# Designing a nanobody against a regulator of ribonuclease activity B domain-containing protein

Target sequence, from Betaproteobacteria and possibly one domain of the protein: MHRSGDDLTVKRDMDFAFLFPEEGRARAFERKAAAMGYEVDVSWFKEKRAWDVQCTIELVPTHVNVTRIEGELSAVAATEGGRPDGWGCVAQ

Starting nanobody: QVQLVESGGGLVQAGGSLRLSCAASGFDFSRYKMYWYRQAPGKEREWVAAISRTGTRTRYADSVKGRFTISRDNAKNTVYLQMNSLKPEDTAVYYCNVMIHIGGSGFPDYWGQGTQVTVSA

The site is a largely acidic stretch of β-sheet, together with the target's C-terminal tail. The binder's K33, R31, R53, R57 and R59 form salt bridges with target D15, D52, D41, E39 and D13, respectively. In CDR3, H101 and F107 lie against the sheet around target A17, while M99 joins framework residues Y37 and W111 against target V90 in the tail.

Numbering runs sequentially along each chain, rather than following an antibody scheme. All structures and binding changes here are computed predictions, not laboratory observations. Each variant is compared with the parent sequence, the best design so far, and its substitutions carry forward only if it ranks higher.

## CDR1 and CDR3 on the sheet

The first variant combines K to N at position 33 with M to Y at position 99, and predicted binding is greatly reduced. In the parent, K33 pairs with target D15 and hydrogen-bonds to T56, while M99 rests against target C89 and V90. The variant cannot be placed reliably, so lost charge and added bulk are only possible explanations.

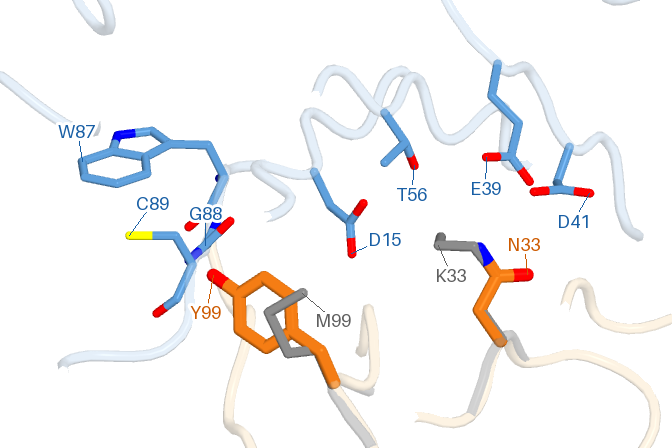
Substitutions to N33 and Y99 on the parent pose near target D15, T56 and C89, with old side chains gray, new ones orange and target residues blue. Here and below, any dashes link polar atoms that lie close in one sampled model; the description keeps to bonds found in a majority of the models.

With K to R at position 33 and S to G at position 105, the design ranks far lower. Arginine keeps the charge that faces target D15, and S105 only grazes target D85 and G86. No dependable pose emerges, and the old contacts do not explain the loss.

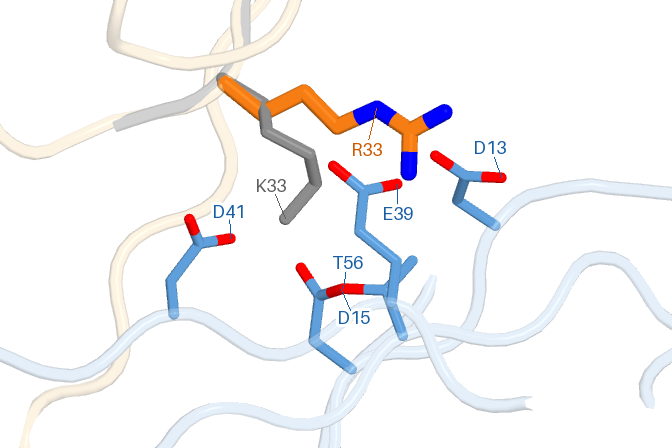
K to R at position 33, overlaid on the parent pose near target D15 and T56.

S to K at position 105 with F to I at position 107 gives a much poorer predicted binder, again of uncertain placement. The F107 ring covers target D15, A17, Q54 and G86 through G88. Glycines leave a strand's backbone exposed, and a flat ring may suit that surface better than branched isoleucine.

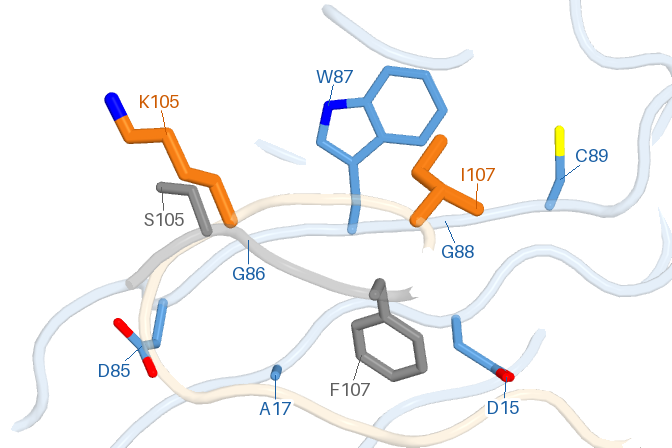
Substitutions to K105 and I107 on the parent pose, beside target A17 and D85 through C89.

G to D at position 104 and S to G at position 105 greatly improve predicted binding. D104 keeps the backbone hydrogen bond to target D85 and adds a salt bridge to target K48, a positive charge in an acidic neighborhood. G105 also bonds to target D85 through its backbone, and H101 gains contact with target L19. Either substitution could contribute, and both enter the parent sequence.

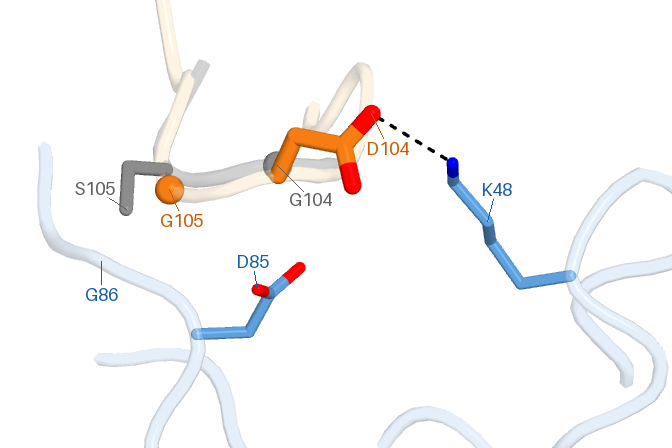
Substitutions to D104 and G105, with target K48, D85 and G86.

## The tail and the acidic strands

M to N at position 99 with D to N at position 109 leaves predicted binding essentially unchanged. Position 99 gives up packing against target D15 and V90 but gains a hydrogen bond to the C89 backbone. Position 109 moves its hydrogen bond from the backbone of target A91 to that of C89. The exchanges appear to balance, and neither is kept.

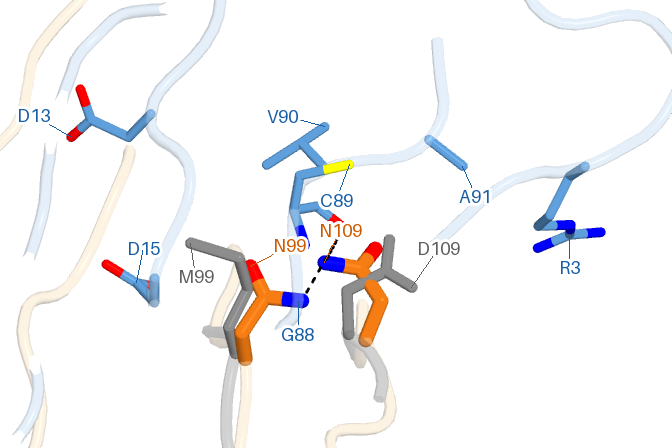
Substitutions to N99 and N109, beside target C89, V90 and A91.

Pairing K to R at position 33 with I to F at position 102 makes the modelled interaction much weaker. The binder docks differently, with R33 meeting target E30, A34 and V40 instead of D15 and T56. I102 only brushes target F45 and K48, and F102 finds no lasting partner.

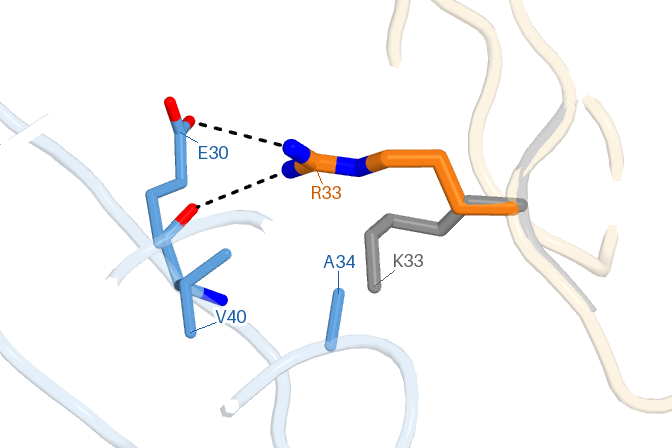
K to R at position 33 near target E30, A34 and V40, with the parent overlaid on the variant's pose.

K to R at position 33 with R to N at position 53 comes out far behind in the prediction. In a shifted pose, R33 pairs with target D13 instead of D15. Position 53 trades its salt bridge to target D41 and its bond to the V42 backbone for a hydrogen bond to S43, which binder R31 releases. Leaving target D41 without that charged partner may be costly.

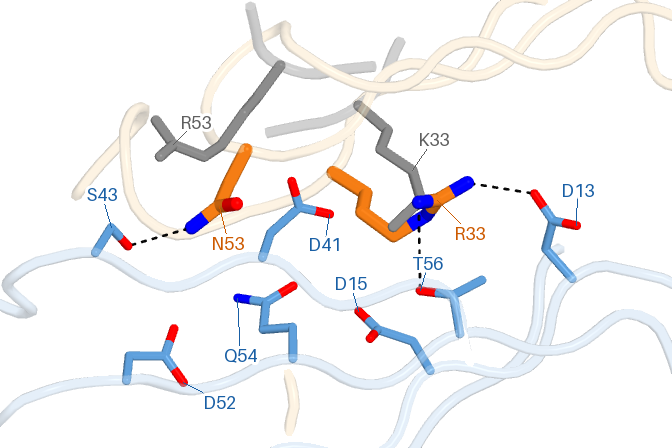
Substitutions to R33 and N53, among target D13, D15, D41 and S43.

A variant carrying Y to R at position 35, N to H at position 97 and G to A at position 105 ranks lower. Where Y35 hydrogen-bonds to target D13, R35 forms salt bridges with D13 and D15. H97 settles against target V90, and A105 still bonds to target D85. However, K33 leaves target D15 for E39 and M99 loses target V90, suggesting that the new contacts displace existing ones.

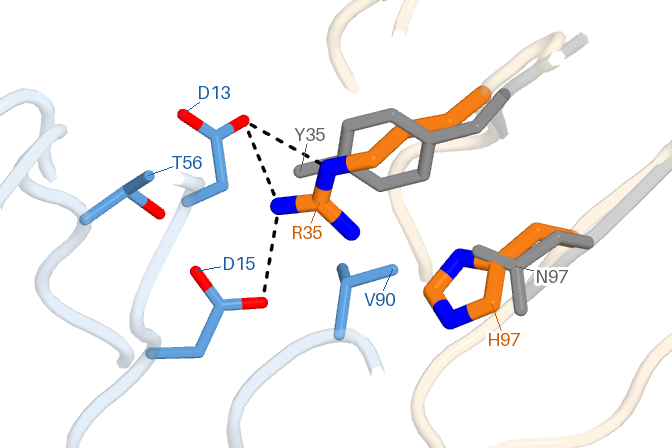
Substitutions to R35 and H97, with target D13, D15 and V90.

## CDR3 around target D85

Predicted binding is sharply reduced by H to M at position 101 together with D to I at position 109. H101 nestles against target A17, L19 and F45 while hydrogen-bonding to D52 and D85, and D109 bonds to the backbone of target A91. No reliable pose is found, plausibly because the nonpolar replacements cannot supply these bonds.

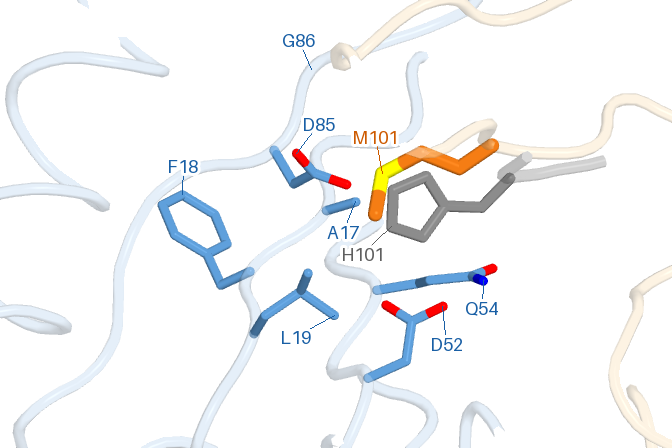
H to M at position 101 on the parent pose, among target A17, L19, D52 and D85.

H to W at position 101 with G to R at position 103 also ranks far lower. The binder relocates: W101 lies against target A35 and M36, and R103 pairs with target E72. The larger side chains may not fit where histidine and glycine sit, near target F45 and D85.

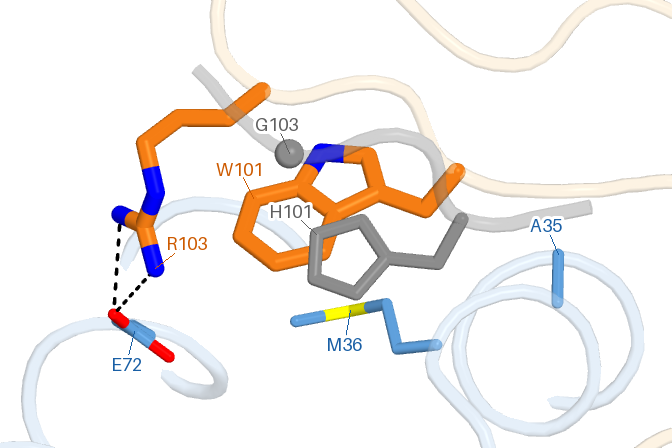
Substitutions to W101 and R103 near target A35, M36 and E72, with the parent overlaid on the variant's pose.

Combining R to N at position 57, D to G at position 104 and F to K at position 107 greatly weakens the modelled interaction. Positions 57 and 104 lose their salt bridges to target E39 and K48, and K107 holds none of the ring's contacts. The pose shifts too. A positive charge seems no substitute for aromatic packing, even on this acidic target.

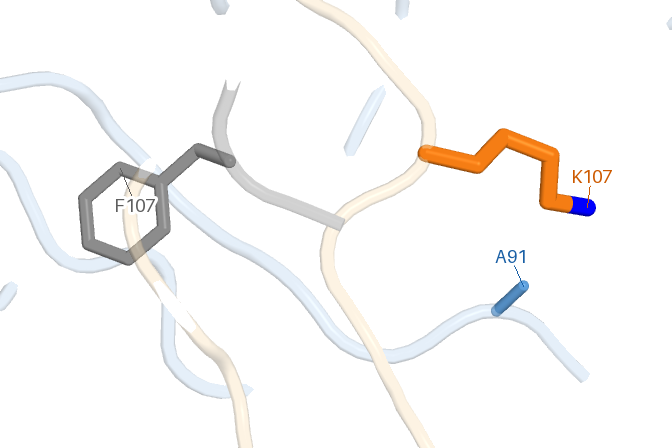
F to K at position 107 near target A91, with the parent overlaid on the variant's pose.

D to V at position 104 with F to I at position 107 yields a far poorer predicted binder. Valine cannot form the salt bridge to target K48, and isoleucine lacks the ring that covers target W87 and G88. Both losses could matter, but there is no trustworthy pose to inspect.

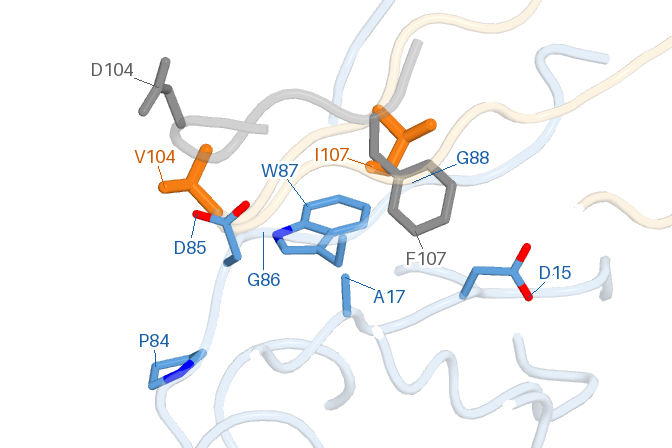
Substitutions to V104 and I107 on the parent pose, near target D85, W87 and G88.

## Around target D15, E39 and D41

K to Y at position 33 and R to I at position 53 put the design far behind in the prediction. The salt bridges to target D15 and D41 disappear. In a different pose, Y33 contacts target A34, E39 and V40, while I53 merely skims target G37 and E39. Removing both charges probably suits this acidic patch poorly.

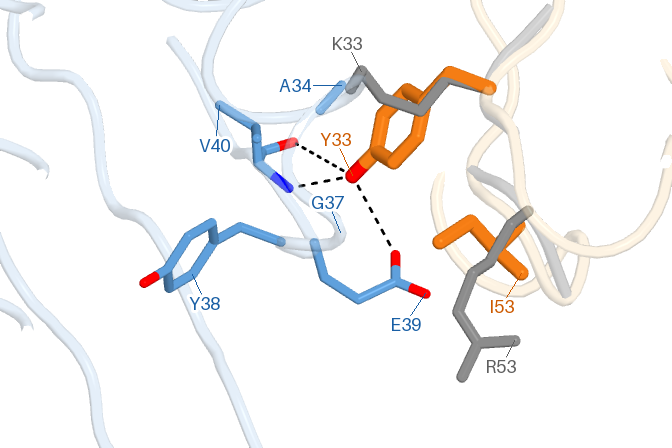
Substitutions to Y33 and I53 near target A34, E39 and V40, with the parent overlaid on the variant's pose.

With R to S at position 57 and M to N at position 99, predicted binding is improved. S57 gives up the salt bridge to target E39, and of methionine's contacts N99 retains only target C89. These losses do not explain the gain. Both substitutions join the parent sequence.

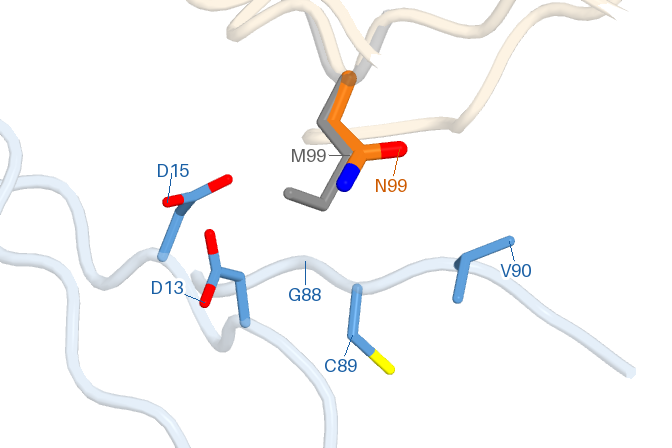
M to N at position 99, beside target D15, C89 and V90.

K to R at position 33 with G to I at position 106 ranks lower. R33 pairs with target D13 as well as D15. I106 lies against target P61, W87, C89 and A91, whereas glycine scarcely reaches target D85. These contacts belong to a different pose, so they cannot simply be added to the parent's.

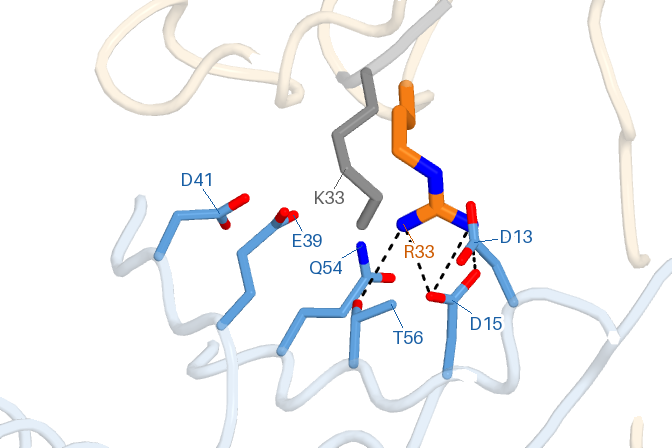
K to R at position 33, among target D13, D15 and T56.

K to R at position 33, R to N at position 53 and D to N at position 109 together strengthen the modelled interaction, and all are kept. R33 leaves target D15 for salt bridges with E39 and D41, while binder Y35 switches its hydrogen bond from target D13 to D15. N53 preserves contact with target D41 and the V42 backbone. N109 turns a glancing contact into packing against target C89 and V90 and a bond to the A91 backbone.

The same substitutions at 33 and 53 rank far lower without S57, N99 and N109. Their value apparently depends on context, perhaps on whether R33 takes over target D41.

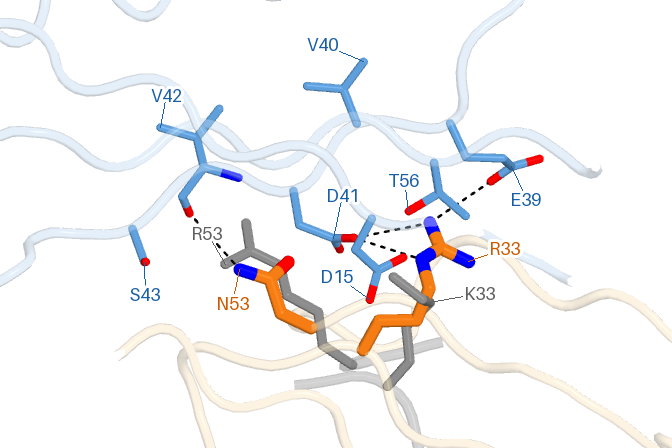
Substitutions to R33 and N53, with target E39, D41, V42 and T56.

R to Y at position 33, Y to D at position 35 and N to D at position 53 greatly reduce predicted binding. No convincing pose results. Tyrosine removes the charge facing target E39 and D41, and the new carboxylates would sit near target D13, D15 and D41, making repulsion likely.

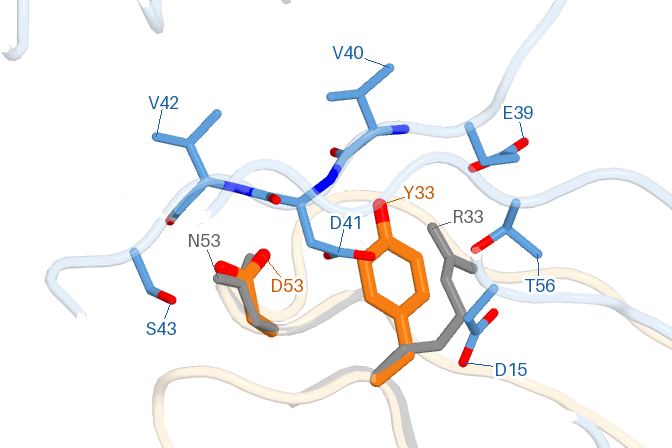
Substitutions to Y33 and D53 on the parent pose, near target E39, D41 and V42.

## The whole interface

The best design ranks far above the start in the prediction, carrying R33, N53, S57, N99, D104, G105 and N109: QVQLVESGGGLVQAGGSLRLSCAASGFDFSRYRMYWYRQAPGKEREWVAAISNTGTSTRYADSVKGRFTISRDNAKNTVYLQMNSLKPEDTAVYYCNVNIHIGDGGFPNYWGQGTQVTVSA

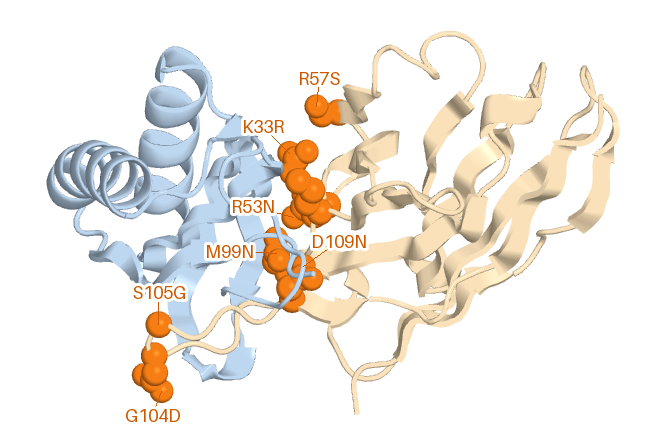
The final complex, with the target pale blue, the binder pale orange and side chains that differ from the start as orange spheres.

On the acidic strands, the predictions favor well-placed positive charges: R31 at target D52, R59 at target D13, and lysine or, in the right context, arginine at position 33. Neutral hydrogen-bonding groups complete the final interface there, with Y35 and N99 at target D15, N53 at target D41 and V42, and S57 at target E39.

In CDR3, they favor histidine at 101 for both packing and hydrogen bonding, an aromatic ring at 107, and an acid at 104 facing target K48, followed by glycine. The target's tail takes aromatic packing from Y37 and W111 and backbone hydrogen bonds from N99 and N109.

The predictions disfavor replacing H101 or F107, removing the charge at 33, and putting acids at 35 and 53. Since every variant combines substitutions, each of these preferences is an inference from combinations.